# A nanobody against a Nitrospirota ATP-binding protein

The target is an ATP-binding protein from Nitrospirota, or possibly one domain of it. The site spans several helices and a loop, with charged side chains surrounding exposed hydrophobic ones. None of these binders has been made or tested; both structures and binding effects are predictions.

Target sequence: MKETLLEIPSHPKYLSVVRSVIKKLCEIFNVEDSITEDLKLAVDEACTNIIRHAYRDDFTRKISIRLRVSRRRFQAIIEDDGEQTPEQALRGRDLDDVRPGGLGMHFIKKTFDEVRYERHKDINRLTLSREL

Starting nanobody: QVQLQESGGGLVQAGGSLRLSCVASGRQDEYDRMVWFRQAPGKERKFVAAIQRRLIIAAESVKGRFTISRDNAKNTVHLQMNSLKPEDTAVYYCHSYDRWDFDEYWGKGTQVTVSS

A model of the two together, with the target as the first chain:
Amino acid sequence: MKETLLEIPSHPKYLSVVRSVIKKLCEIFNVEDSITEDLKLAVDEACTNIIRHAYRDDFTRKISIRLRVSRRRFQAIIEDDGEQTPEQALRGRDLDDVRPGGLGMHFIKKTFDEVRYERHKDINRLTLSREL
Amino acid sequence: QVQLQESGGGLVQAGGSLRLSCVASGRQDEYDRMVWFRQAPGKERKFVAAIQRRLIIAAESVKGRFTISRDNAKNTVHLQMNSLKPEDTAVYYCHSYDRWDFDEYWGKGTQVTVSS
């Protein structure tokens, strides 16, 4: 399986690099522009969650992002060595009960039809998959 | 660094409509999330609707009645509120995230009063 691997510093200013790579990969596989924009936002939100919660705004860490794109499928595998995300945060809250900081997972789940989170030893892995 | 100013609140009878606006000034990023919250007297601030890029999320209590939209040319977010109920009476606040440094910004709010 062919994939593109990025490693970025855990600082929000580098998220635009991730979005640009996703844009280019989606162009190569002729993914519709509206879907491409949704994918860029959702992966951006996932990386933001890592910076804010797994790393507690420690901007000196790294995020590993593997992107697998074909005409039929988009998959992002995002890894960090920060704190594990609690299961309740992965589920999200009812929108009638959400606080300002709790909206990111709702945007992610609106875009991807599979959201899988695993922890192995000291590595957290978030796998985001959708049909195209 | 970001200032948010709401407008469009007022007094309206049940079943009526209002259109709220939130104008953002200062540093803007196309990936900033713009959110409307509301707070009834003595209650917690509650989520109403959010827009980020082209994606929209709304609370179940307002789905189908309220529509959030964004005018990027004017750095303005709107909340079109239709079929208003007395339960919608609240101060409505505009909220944004700065995607560059994760700072949050709030407007001063605009009062919406729905009379029966």

Numbering runs sequentially along each chain, without an antibody scheme. Every substitution is in the binder, made on the best design so far.

## The charged helical face

Round 1 tries Y31F+A50T+I56P+Y97K. Y31 packs against target R19 and L41 and hydrogen-bonds to E37 and K40. A50 and I56 only graze the target, and Y97 has no steady contact. The variant is likely on par with the starting design, which stays. F31 keeps the packing without the hydrogen bonds, and K97 sits near the like-charged target R52. These apparent costs may be small, or offset elsewhere.

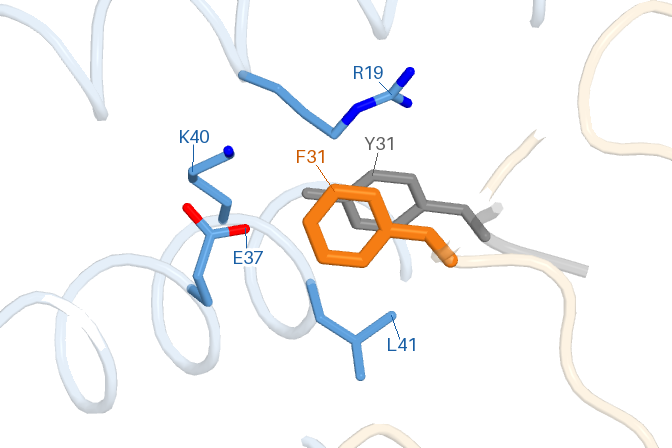
Y31F beside target R19, E37, K40 and L41, with the old side chain gray, the new one orange and target residues blue. These views use one predicted model apiece and draw its polar contacts as dashes; the discussion ignores those that don't recur across predictions.

Round 2 tries R53G+R99L+D101S. Binder R53 forms a salt bridge with target E37, binder R99 pairs with D44 and E45 and hydrogen-bonds to T48, and D101 brushes P12. With these included, the binder is predicted to outbind the starting design, and all three carry forward. G53 and L99 touch only lightly, S101 has no steady contact, and binder A50 now packs against target F107. The contacts hardly explain the gain, though exposed salt bridges often barely repay the cost of shedding water.

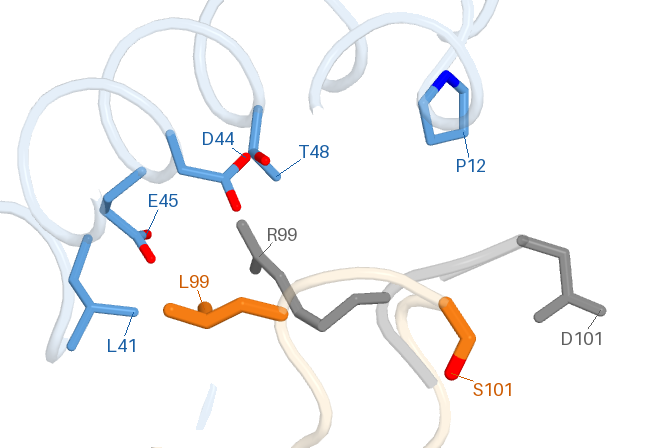
R99L and D101S with target P12, L41, D44, E45 and T48.

Round 3 tries G53K+L55V. G53 grazes target L41, while L55 lies against D38, F107 and K110. Introduced into this binder, the pair is a predicted setback and is dropped. K53 restores a salt bridge to target E37, and V55 loses D38. The bridge apparently cannot make up for shortening residue 55, replacing the glycine, or both.

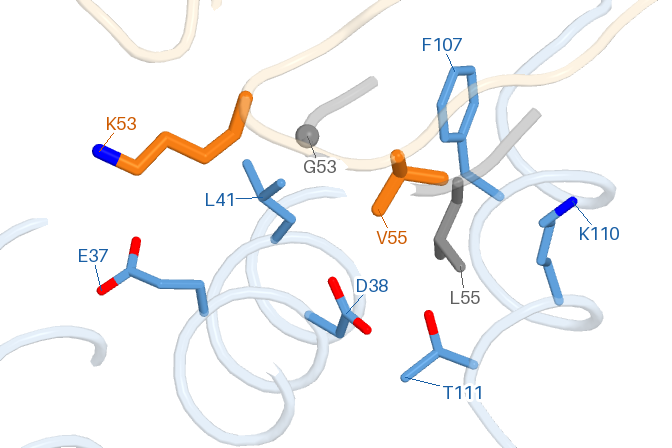
L55V and G53K with target E37, D38, L41, F107 and K110.

## Around target L103 and F107

Round 4 tries R33A alone. This CDR1 arginine forms a salt bridge with target E45 and packs against L103 and F107. The variant is likely looser than the best design so far, so R33 stays. Alanine makes no steady contact, and hydrogen bonds gained elsewhere do not compensate. Arginine probably suits this spot because its aliphatic stem covers hydrophobic surface while its tip meets the acid.

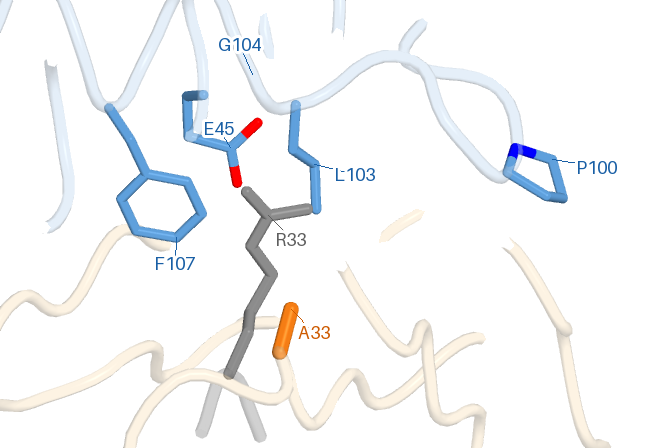
R33A with target E45, P100, L103 and F107.

Round 5 tries I57L+W100S. Binder I57 rests on target L95, F107 and K110, and W100, in CDR3, on R19. With both included, the binder is expected to outbind the best design so far, and both are kept. L57 adds target H106 to the same contacts, while S100 merely brushes P12. Leucine may fit this patch better, or losing the bulky tryptophan may help.

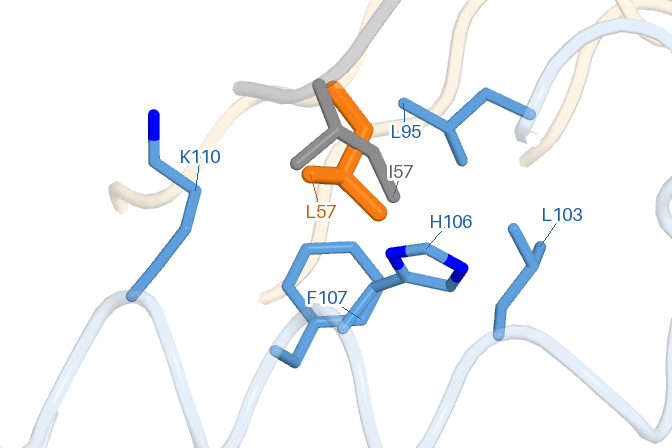
I57L with target L95, H106, F107 and K110.

Round 6 tries A59G+S100P. A59 just reaches target D96, and S100 just reaches P12. The pair is a neutral change for predicted binding and is not retained. Both new residues remain marginal contacts, and binder R33 loses a hydrogen bond to the backbone of target P100. Neither substituted position seems to bear much load.

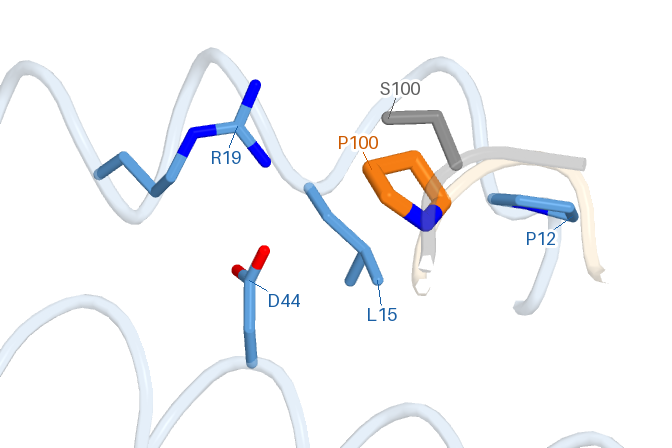
Binder S100P with target P12, L15, R19 and D44.

Round 7 tries Q52L alone, in CDR2, where the glutamine packs against target F107. This binder is likely tighter than the best design so far and replaces it. L52 holds F107 and adds target L41 and E45. A nonpolar side chain between that leucine and phenylalanine plausibly buries more hydrophobic surface, with no amide to desolvate.

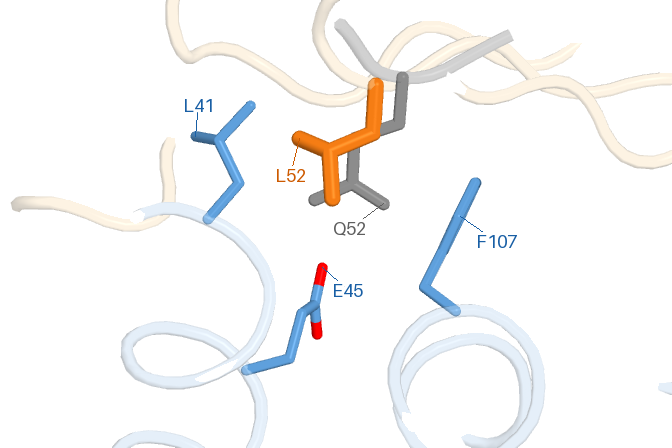
Q52L with target L41, E45 and F107.

## CDR2 and its neighbors

Round 8 tries L55V+L57Y+Y97N+S101A. L55 contacts target D38 and F107, and L57 covers L95, H106 and F107. Y97 now hydrogen-bonds to target R52, and S101 grazes P12. With this set included, the binder is predicted to underperform the best design so far by a wide margin, and the set is discarded. Y57 gives up target L95, reaching L103 and the F107 backbone instead. V55 trades D38 for K110, N97 and A101 make no steady contact, and binder Y31 loses K40 and L41. Tyrosine may be too large at 57, but it is not tested alone.

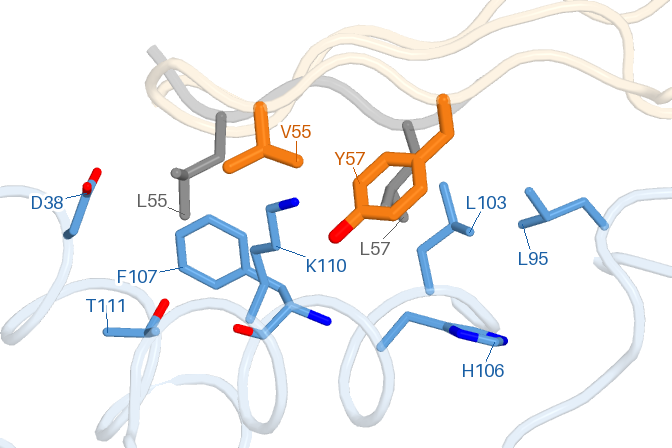
L57Y and L55V with target D38, L95, L103, H106, F107 and K110.

Round 9 tries R54W+L57K. R54 packs against target S34 and forms a salt bridge with D38, while L57 covers L95, H106 and F107. The pair is a large predicted setback and is dropped. The complex cannot be modelled with confidence, leaving no new contacts to read. Removing a charge pair could be responsible, as could putting lysine on a largely hydrophobic patch near target K110.

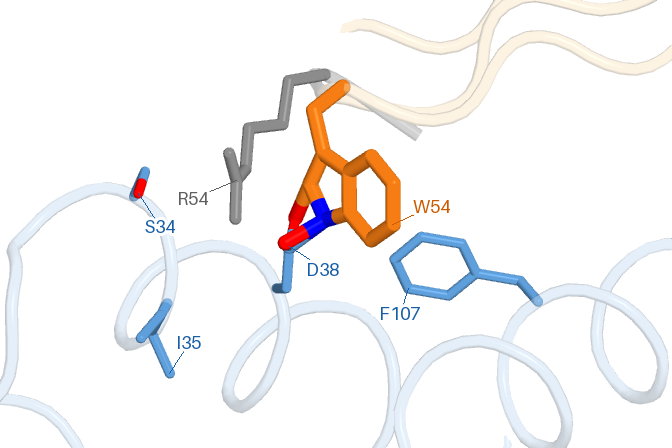
R54W with target S34, I35, D38 and F107.

Round 10 tries Y31I+L52W+G53T+S100I. Y31 hydrogen-bonds to target K40 and packs against L41, binder L52 spans L41, E45 and F107, and G53 and S100 touch only lightly. The variant is likely far looser than the best design so far, which stands. W52 reaches target L103 and hydrogen-bonds to E45, T53 hydrogen-bonds to D38, and I100 stays peripheral. However, I31 has no steady contact, and binder R33 and A50 both lose target F107. The indole may crowd its neighbors, though any of the substitutions could contribute.

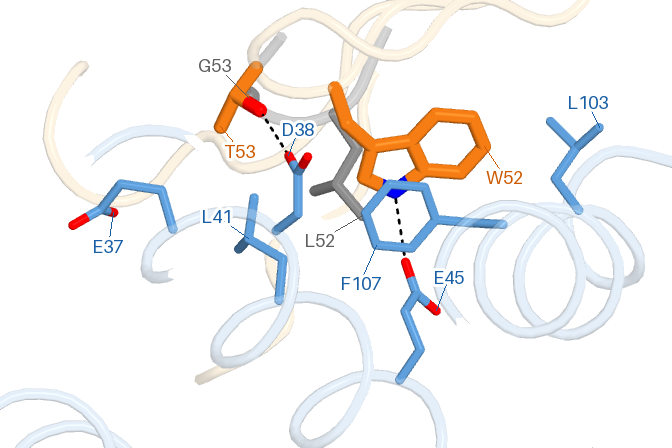
L52W and G53T with target D38, L41, E45, L103 and F107.

Round 11 tries R33H+G53I+S101L. R33 engages target E45, L103, F107 and the P100 backbone, whereas G53 skims L41 and S101 skims P12. With these included, the binder is expected to fall far short of the best design so far, and none is kept. No reliable binding arrangement emerges. Histidine is shorter than arginine and mostly uncharged, so the loss fits round 4, although the two bulkier residues may add to it.

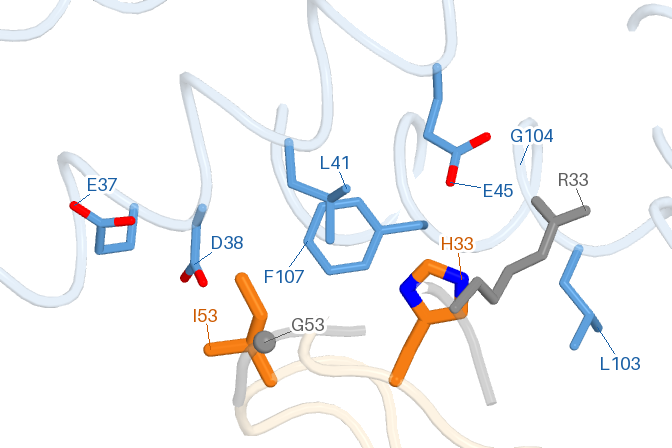
R33H and G53I with target D38, L41, E45, L103 and F107.

Round 12 tries A58Y, at a position that only brushes target L95. The substitution is neutral for predicted binding, and alanine stays. Tyrosine makes the same faint contact, suggesting that its ring lies outside the interface.

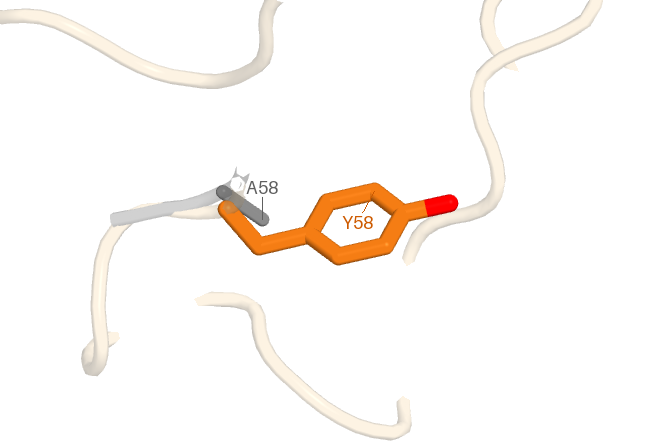
A58Y, with no target residue close enough to be drawn.

## CDR3 and the helix bearing target T48

Round 13 tries G53V+L99S. G53 skims target L41, and L99 now packs against E45. The variant is likely much looser than the best design so far and is set aside. V53 packs against target L41, but S99 leaves E45 and only grazes P12 and L15, while binder A50 loses F107. Serine may leave a gap. Alternatively, CDR2 may need the backbone freedom of glycine, since every variant replacing G53 ranks lower, though always with other substitutions present.

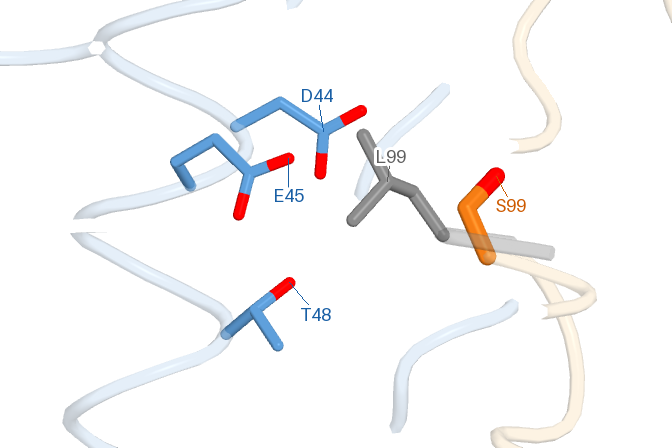
L99S with target D44, E45 and T48.

Round 14 tries Q28I+L55I+Y97F+D103A. L55 contacts target D38 and F107, and Y97 hydrogen-bonds to target R52. Binder Q28 and D103 have no steady contact. With these included, the binder is predicted to outbind the best design so far, and all four carry forward. I55 packs against target F107 and K110, F97 against T48, and I28 and A103 stay clear. Binder R54 gains a hydrogen bond to S34, L57 reaches K110, and L99 reaches D44. Better packing is a plausible cause, but no single substitution can take the credit.

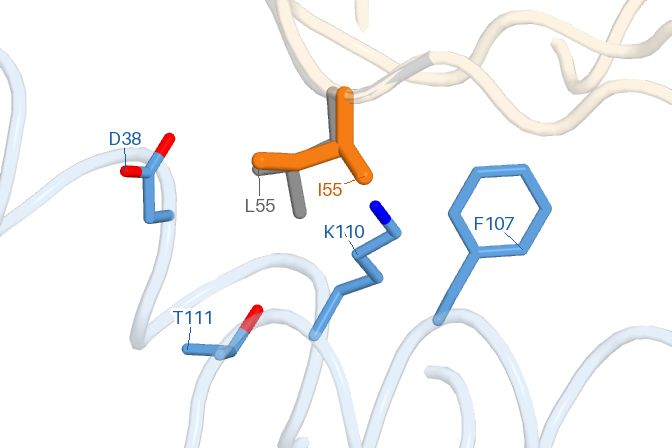
L55I with target D38, F107, K110 and T111.

Round 15 tries I51L+I55V+F97Y+F102V. Binder I51 grazes target F107, I55 packs against F107 and K110, and F97 against T48. F102 lies across target P12, T48, I51 and R52. The set is a large setback for predicted binding and is discarded. L51 and V55 keep their predecessors' partners, Y97 returns to its hydrogen bond with target R52, and V102 retains only R52. Losing the broad contact of the F102 ring is the most obvious suspect, although valine at 55 also appears in two earlier unfavorable variants.

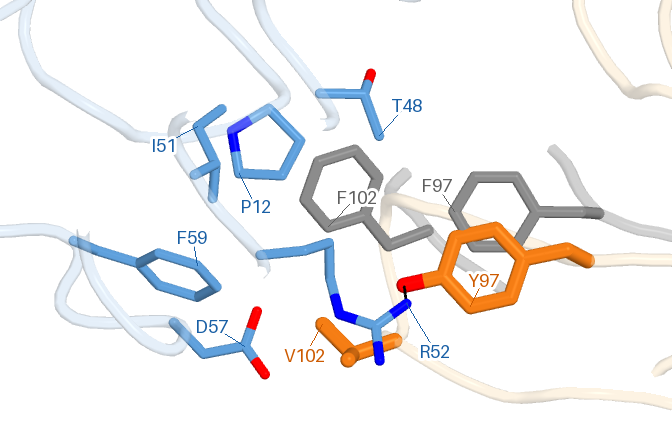
F102V and F97Y with target P12, T48, I51 and R52.

## What the target asks of a binder

The best design overall comes from round 14 and carries Q28I+Q52L+R53G+L55I+I57L+Y97F+R99L+W100S+D101S+D103A. It is predicted to bind far better than the start, with a confidently modelled interface.

Final sequence: QVQLQESGGGLVQAGGSLRLSCVASGRIDEYDRMVWFRQAPGKERKFVAAILGRIILAAESVKGRFTISRDNAKNTVHLQMNSLKPEDTAVYYCHSFDLSSFAEYWGKGTQVTVSS

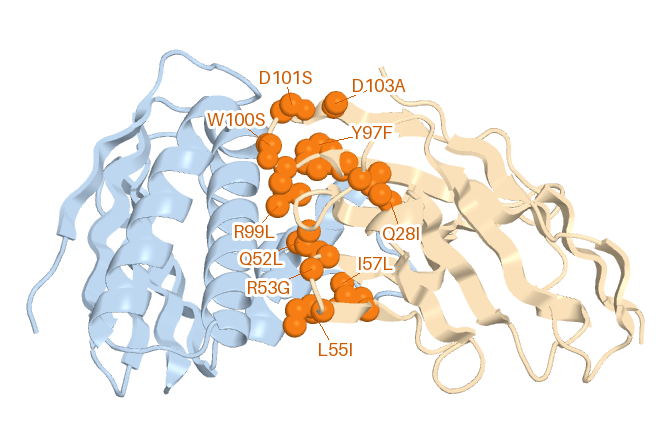
The final complex, with the target pale blue, the binder pale orange and side chains that differ from the start as orange spheres.

The predictions favor close nonpolar packing around target F107, supplied by binder A50, L52, I55 and L57, together with arginine at 33 to reach target E45 while covering L103 and F107. The preferences for R33 over alanine and L52 over glutamine are the firmest, because each is tested alone.

Along the charged helix, the favored design places an aromatic Y31 against target L41, R54 against D38, and L99 against D44 and E45. Binder F97 and F102 lay rings on the surface around target T48. Framework F37, F47 and W106 pack against the target stretch from L95 to L103, contacts that no round probes.

The predictions argue against shortening R33 and, less certainly, against replacing G53 or R54, shrinking residues 55, 99 or 102, or putting tryptophan at 52 or tyrosine or lysine at 57. Binder positions 58, 59 and 100 appear tolerant. Well-fitted hydrophobic side chains, backed by a few well-placed charge pairs, fare better in these models than pairing off every acid on the target.